# Side-chain requirements for a minibinder against a CHC2-type zinc finger protein

A surface that mixes exposed aromatic rings, charged side chains and glycine-rich backbone poses a problem of both shape and polarity. A binder must cover the nonpolar groups while replacing the hydrogen bonds that the polar groups lose when water is displaced. Such a surface is presented by the target, a zinc finger CHC2-type domain-containing protein from Burkholderiales.

Target sequence, possibly a single domain of the protein: MRPRAVLHRSATPLARERLPDAQDYFNRELDTLHGRGPWRSALCPFHTERTPSLRVHVETGAFRCMACGAHGGDLIAFHMQRRNVDFKTACIALGCWTGGRRHA

Starting minibinder, 88 residues: MSEEEFELFAAALRASLQLFLSLRNRPDEEDREEGAAYLMHVLENYAGLLSDEDFRRVFERAIELVDGVGPELYRFMRSVFERVLRER

Predicted structure:
């Protein structure tokens, strides 16, 4: 009953359980979230507007601006674009980067 | 799941698959490990939110719309999807 090599990746570079709650993150990074349910609307931070056109998913961090087209599939992608940083930097900032360095 | 939610989830997952491919196409082996971890993370998000049927519908739509995927990476993405679905 040897574990598969793929399943032995418990020390992955991402600790997804350490990501912040997406709703808490969006409440800090965006103006008021509007609507009910997991898909909310907010003013888009990627262009100037007065009508909320950004759709965000408060569990995954997925987002799409229906006006300017900014989009991504999760919270890491949002942070990368919001702060103009690369993937590793976004993971470190969000607290989910483990790359073996957590042990140090 | 409503048609509107389906389209939003499919577009979001497509965007995540595109990010995975951008990480995978870097020459550094460490970046490829980052890509694989990211793909797993994203698919686990969907596995936690959607029924098996809805998750498969969303995945199938998203993967068909991804640009620049060759057969090897297509098979890889699908194999990770099937693993996540199997292990939920």
């Amino acid at each position: 009953m040897r574990p598969r090599a793929v399943l032995h990746r418990s020390a992955t570079p991402l600790a997804r359980e350490r990501l912040p709650d997406a709703q808490d993150y969006f409440n800090r990074e965006l103006d008021t979230l509007h609507g009910r349910g997991p898909w909310r609307s907010a003013l888009c931070p990627f262009h100037t507007e007065r009508t909320p056109s950004l759709r965000v998913h408060v569990e995954t961090g997925a987002f799409r601006c229906m006006a300017c087209g900014a989009h991504g599939g999760d919270l890491i992608a949002f942070h990368m674009q919001r702060r103009n940083v690369d993937f590793k930097t976004a993971c470190i900032a969000l607290g989910c980067w483990t790359g073996g360095r957590r042990h140090a | 799941m409503s048609e509107e939610e389906f389209e939003l989830f499919a577009a979001a997952l497509r965007a995540s698959l595109q990010l995975f491919l951008s990480l995978r196409n870097r020459p550094d082996e460490e970046d490829r490990e980052e890509g694989a971890a990211y793909l797993m993370h994203v698919l686990e998000n969907y596995a936690g939110l959607l029924s098996d049927e809805d998750f498969r519908r969303v995945f199938e739509r998203a993967i068909e719309l991804v640009d620049g995927v060759g057969p090897e990476l297509y098979r890889f993405m699908r194999s990770v999807f099937e693993r996540v679905l199997r292990e939920r």

All structures and binding effects here are model predictions, and experiments might show otherwise. The starting design meets the target mainly through helices 1 and 2. Substitutions are always in the binder, and each mutant is built on and compared with the current lead, initially the starting design.

## 1. A15G

Under A15G, interaction with the target is predicted to be favoured. In helix 1, A15 rests against target G72, whereas glycine only grazes H71 and G72. Binder L8 and A11 now reach target R64, and A12 reaches A62, although L49 loses E59. Removing the methyl group may let the helix settle closer to the target strand. This mutant becomes the current lead.

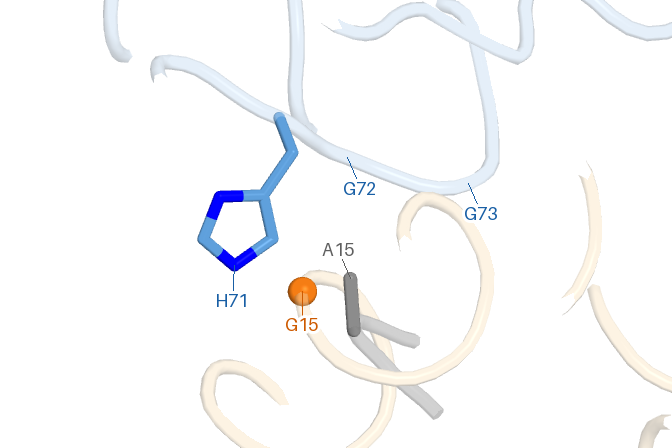
A15G beside target H71, G72 and G73, with the old side chain gray, the new one orange and target residues blue. These views use one predicted model apiece and draw its polar contacts as dashes; the text follows the consensus of the predictions, so the two can differ.

## 2. A11H

The A11H mutant is classified as neutral for predicted affinity. Histidine keeps alanine's contact with target R64, and binder R14, one turn along helix 1, gains target H71. The imidazole finds no new partner of its own, and the current lead stands.

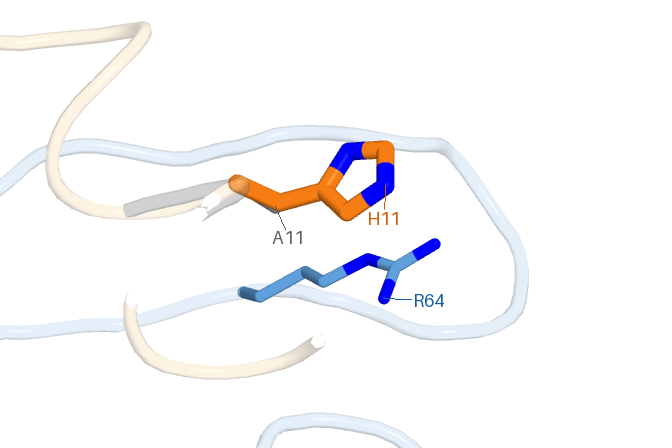
A11H with target R64.

## 3. F9I+Y38H

F9I+Y38H is predicted to be a severe impairment. In helix 1, F9 lies against target W39 and H57, but isoleucine only skims W39. In helix 2, H38 retains tyrosine's hydrogen bond to target D74 and contact with F87, yet loses I76. Binder L19 and L49 also lose contacts, while Y46 gains target T60. Poorer nonpolar packing is a plausible cause, though the two effects cannot be separated. Neither substitution is kept.

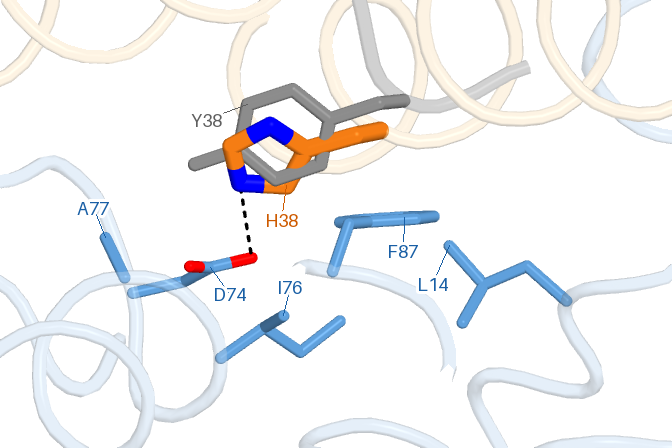
Y38H among target L14, D74, I76, A77 and F87.

## 4. A11V+E34G

With A11V+E34G, the model favours binding. Valine keeps target R64 and adds H71, to which binder R14 now hydrogen-bonds. In helix 2, E34 lies against target P13, F87 and W97; glycine leaves only glancing contact there, while binder E30 gains W97 and a hydrogen bond to the G100 backbone. Better coverage of the strand and removal of a carboxylate from nonpolar surroundings could each contribute. Both substitutions join A15G in the current lead.

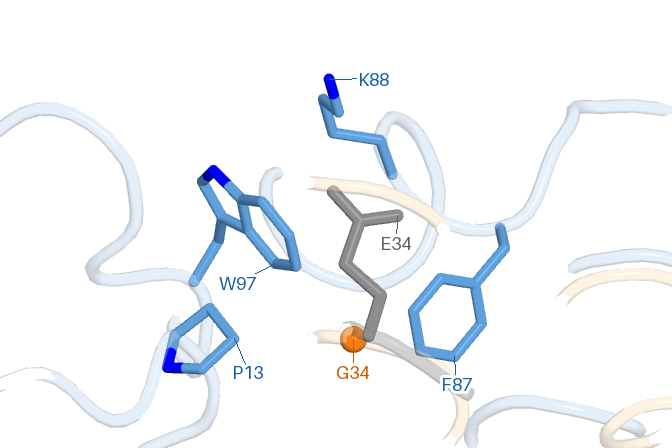
E34G near target P13, F87, K88 and W97.

## 5. E5A

E5A is classed as affinity-neutral by prediction. Near the start of helix 1, glutamate leans on target W39, which alanine scarcely reaches. This contact appears dispensable, perhaps because binder L8 and F9 also cover the indole. The current lead is unchanged.

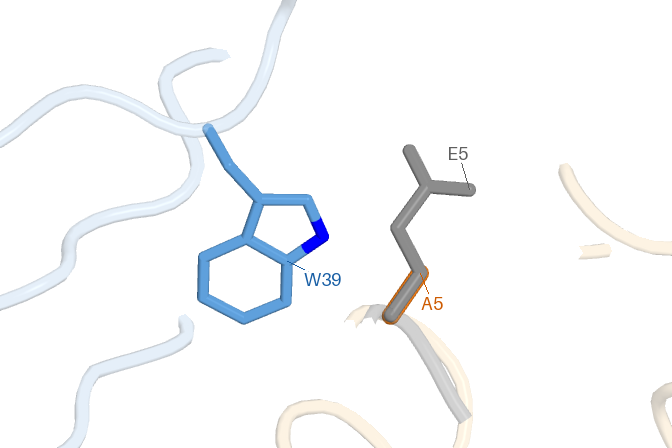
E5A beside target W39.

## 6. N45Q

N45Q is a probable wash in the model. The longer amide in helix 2 stays against target T60 and trades a hydrogen bond with R16 for one to the T60 backbone. Binder H41 also loses its bonds to R16, while Y46 gains one to the target G73 backbone. These polar exchanges may roughly cancel, and N45 is retained.

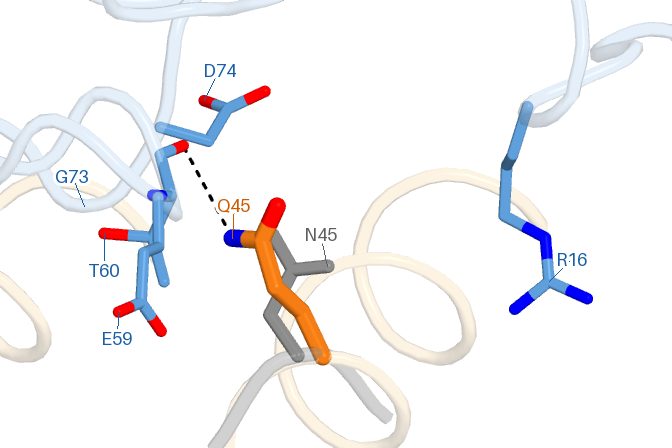
N45Q among target R16, E59, T60, G73 and D74.

## 7. E44I

Under E44I, binding is expected to be essentially unaffected. Isoleucine in helix 2 preserves contact with target R16 but cannot form glutamate's salt bridge. An exposed ion pair often yields little once desolvation is paid for, which may apply here. E44 stays.

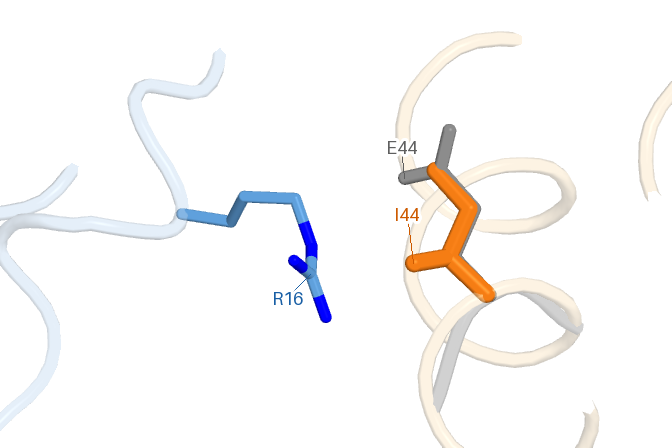
E44I against target R16.

## 8. F9M

The predicted classification of F9M is affinity-neutral. Methionine maintains contact with target W39 but gives up H57, and binder A12 loses A62. A flexible nonpolar chain can apparently stand in for the ring, so aromaticity seems unnecessary at this position. The current lead keeps F9.

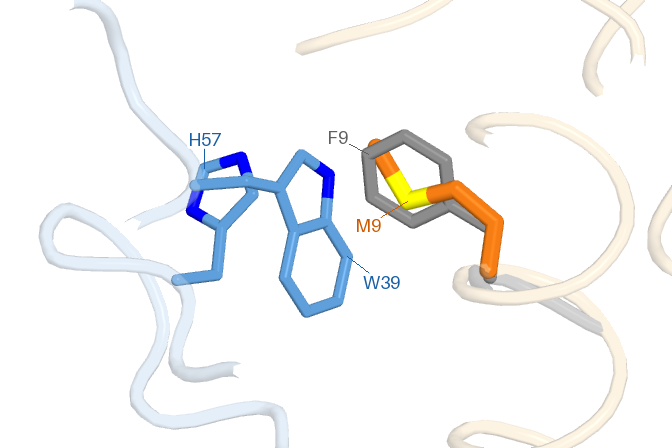
F9M with target W39 and H57.

## 9. R14E+E87R

R14E+E87R probably makes little difference to modelled binding. Glutamate at position 14 still hydrogen-bonds to target H71, consistent with histidine's ability to donate or accept. In helix 4, E87R removes the salt bridge to target R9, leaving no persistent contact. The two charge reversals are tolerated together, but neither is carried forward.

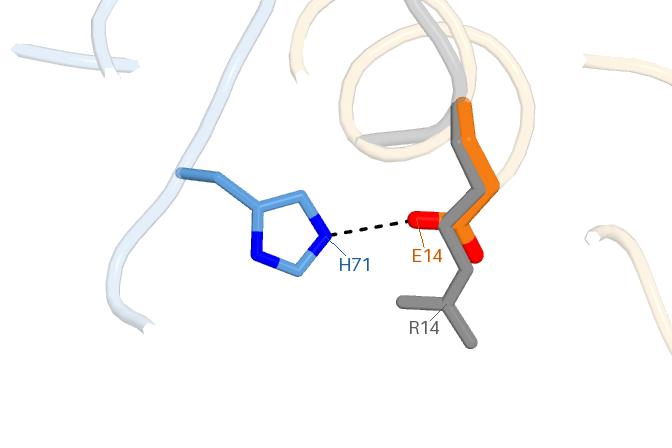
R14E beside target H71.

## 10. V42Q

Predicted interaction with the target is largely unaffected by V42Q. Both side chains lie against target D74 from helix 2. Binder A12 and S16 lose their hydrogen bonds to the G73 backbone, while L19 gains target F87 and H41 gains L14, possibly in compensation. V42 remains.

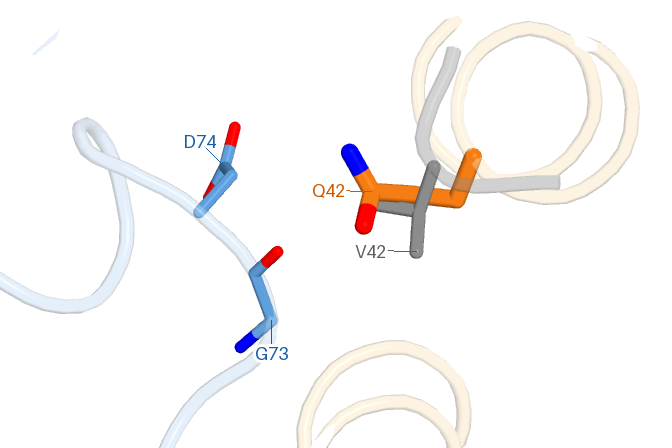
V42Q near target G73 and D74.

## 11. R14Y+L23N

R14Y+L23N is classified as reducing predicted affinity. Tyrosine loses arginine's hydrogen bond to target H71 and hardly meets that residue, although binder Q18 forms a bond in its place. Further along helix 1, asparagine still touches target F87, but sets a polar amide where leucine offered hydrocarbon. Either change could be responsible, and both are discarded.

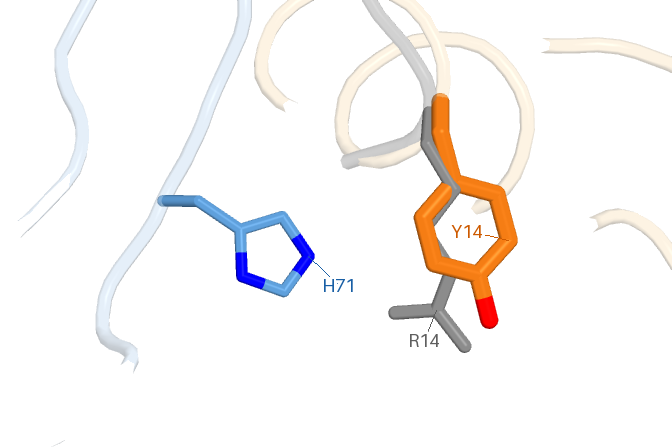
R14Y with target H71.

## 12. E5N

For E5N, the computed result is a probable wash. Asparagine, like alanine, is shorter than glutamate and makes only marginal contact with target W39. This supports the view that position 5 contributes little. The current lead carries on unaltered.

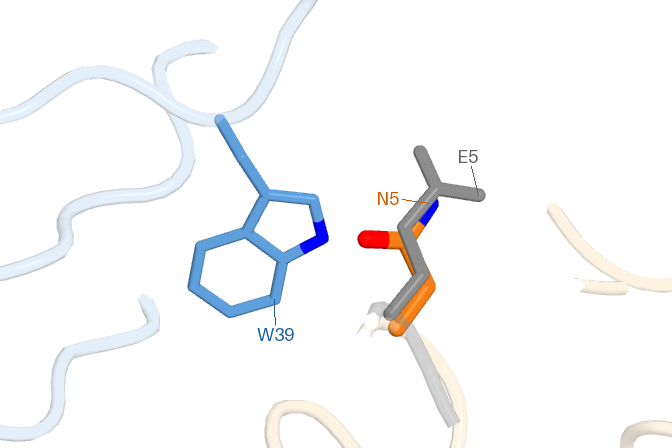
E5N next to target W39.

## 13. Y38F+R83W

Under Y38F+R83W, binding is predicted to be disfavoured. Phenylalanine keeps target D74, I76 and F87 but loses L14 and, lacking a hydroxyl, the hydrogen bond to D74. In helix 4, tryptophan reaches target R2, P3 and V6, where arginine had no lasting partner. Binder H41 and E44 each loosen their hold on target R16. Depriving a covered carboxylate of a donor may be costly, but an effect of W83 cannot be excluded. The pair is not adopted.

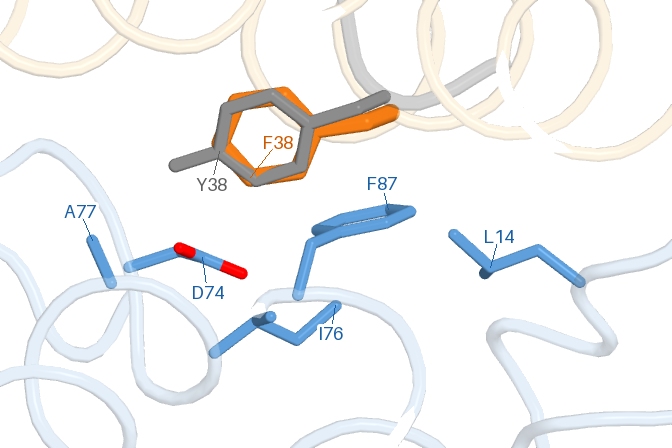
Y38F among target L14, D74, I76, A77 and F87.

## 14. E87A

The model classes E87A as affinity-neutral. Alanine abolishes the salt bridge from helix 4 to target R9 and makes no stable contact in return. Tested alone, this peripheral ion pair appears to matter little. The current lead retains E87.

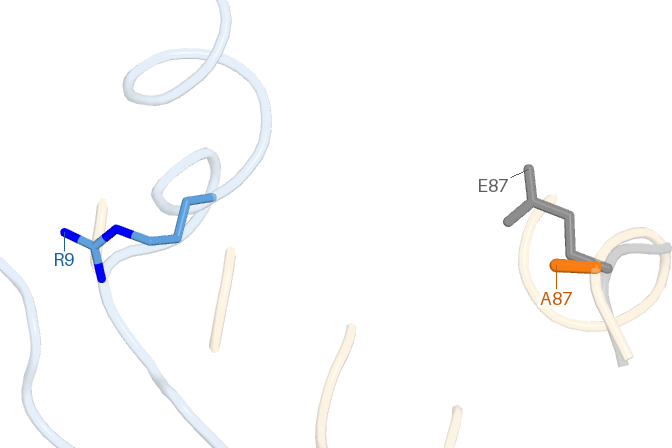
E87A with target R9.

## 15. Y46A

Y46A is computed to be a likely wash. Tyrosine in helix 2 only brushes target A62 and G73, and alanine has no sustained contact. Despite its size, the ring seems to offer the interface little. The substitution is not taken up.

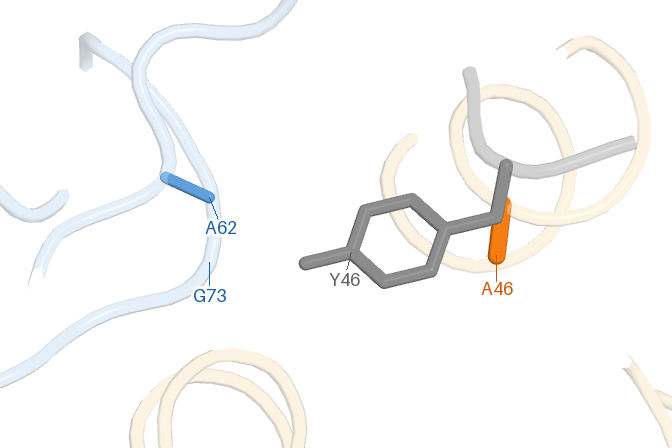
Y46A near target A62 and G73.

## 16. E30R

With E30R, the interaction is expected to remain much the same. At the start of helix 2, glutamate forms a salt bridge with target K88, touches W97 and hydrogen-bonds to the G100 backbone. Arginine exchanges all this for a bond to the G99 backbone. The contacts do not readily explain so small an effect, and E30 stays.

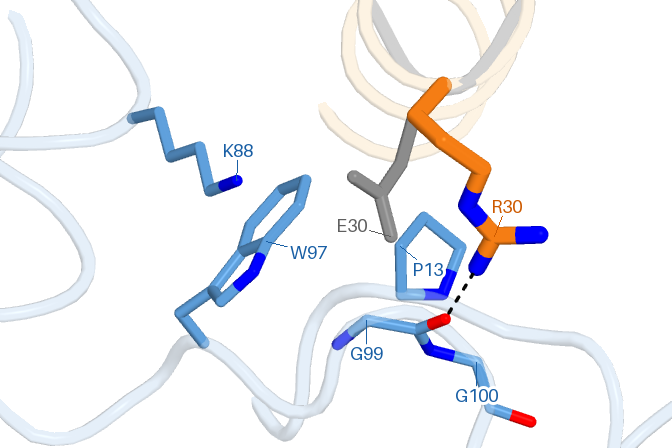
E30R among target P13, K88, W97, G99 and G100.

## 17. L13P+D31Y

L13P+D31Y is classified as strongly affinity-reducing in the prediction. Leucine and proline both make only faint contact near target G73, but proline lacks the amide hydrogen needed within helix 1. Nearby, binder V11, A12 and L19 lose target H71, A62 and A77, respectively, though new backbone hydrogen bonds appear. In helix 2, Y31 replaces a salt bridge to target K88 with contact on F87 and K88 and a hydrogen bond to D86. Helix distortion is a reasonable suspect, but it is not isolated. The current lead is kept.

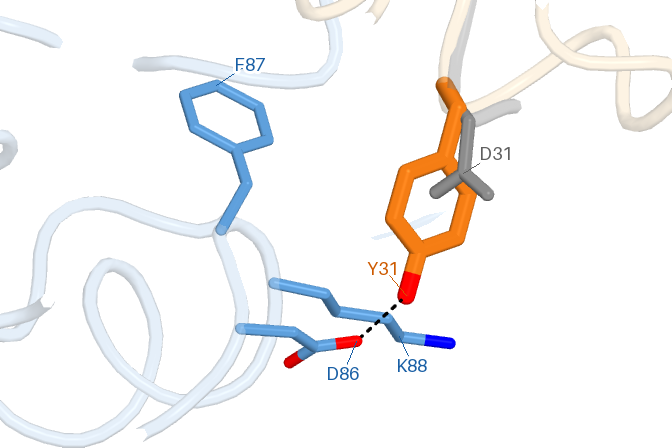
D31Y with target D86, F87 and K88.

## The resulting design and its requirements

The best design overall is mutant 4, carrying A11V+A15G+E34G. It is predicted to bind better than the starting design, and its interface is modelled with confidence.

Final sequence: MSEEEFELFAVALRGSLQLFLSLRNRPDEEDREGGAAYLMHVLENYAGLLSDEDFRRVFERAIELVDGVGPELYRFMRSVFERVLRER

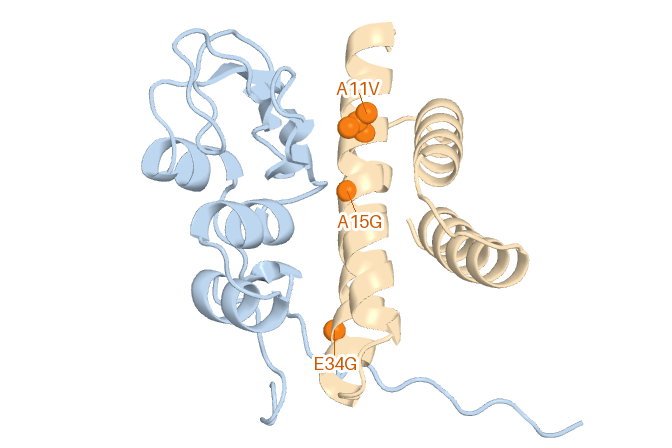
The final complex, with the target pale blue, the binder pale orange and side chains that differ from the start as orange spheres.

The predictions favour little bulk where the helices approach the target closely. Glycine at binder position 15, opposite target G72, is the only gain traced to a single substitution. Valine at 11, against target R64 and H71, and glycine at 34, facing P13, F87 and W97, are supported as a pair.

The modelled interface rests on nonpolar side chains at binder positions 8 and 9 over target W39, with phenylalanine or methionine serving at 9, and at 19 and 23 against target M80 and F87. Binder Y38 combines a ring for target I76 and F87 with a donor for D74, which H41 also hydrogen-bonds. At position 14, arginine or glutamate can pair with target H71. Positions 5 and 46 and the salt bridges from 30, 44 and 87 appear individually permissive.

The predictions argue against proline within helix 1, a polar residue at 23, isoleucine at 9, and loss of either the hydroxyl or the full ring size at 38. Each caution is provisional, because each of these changes appears only alongside a second substitution.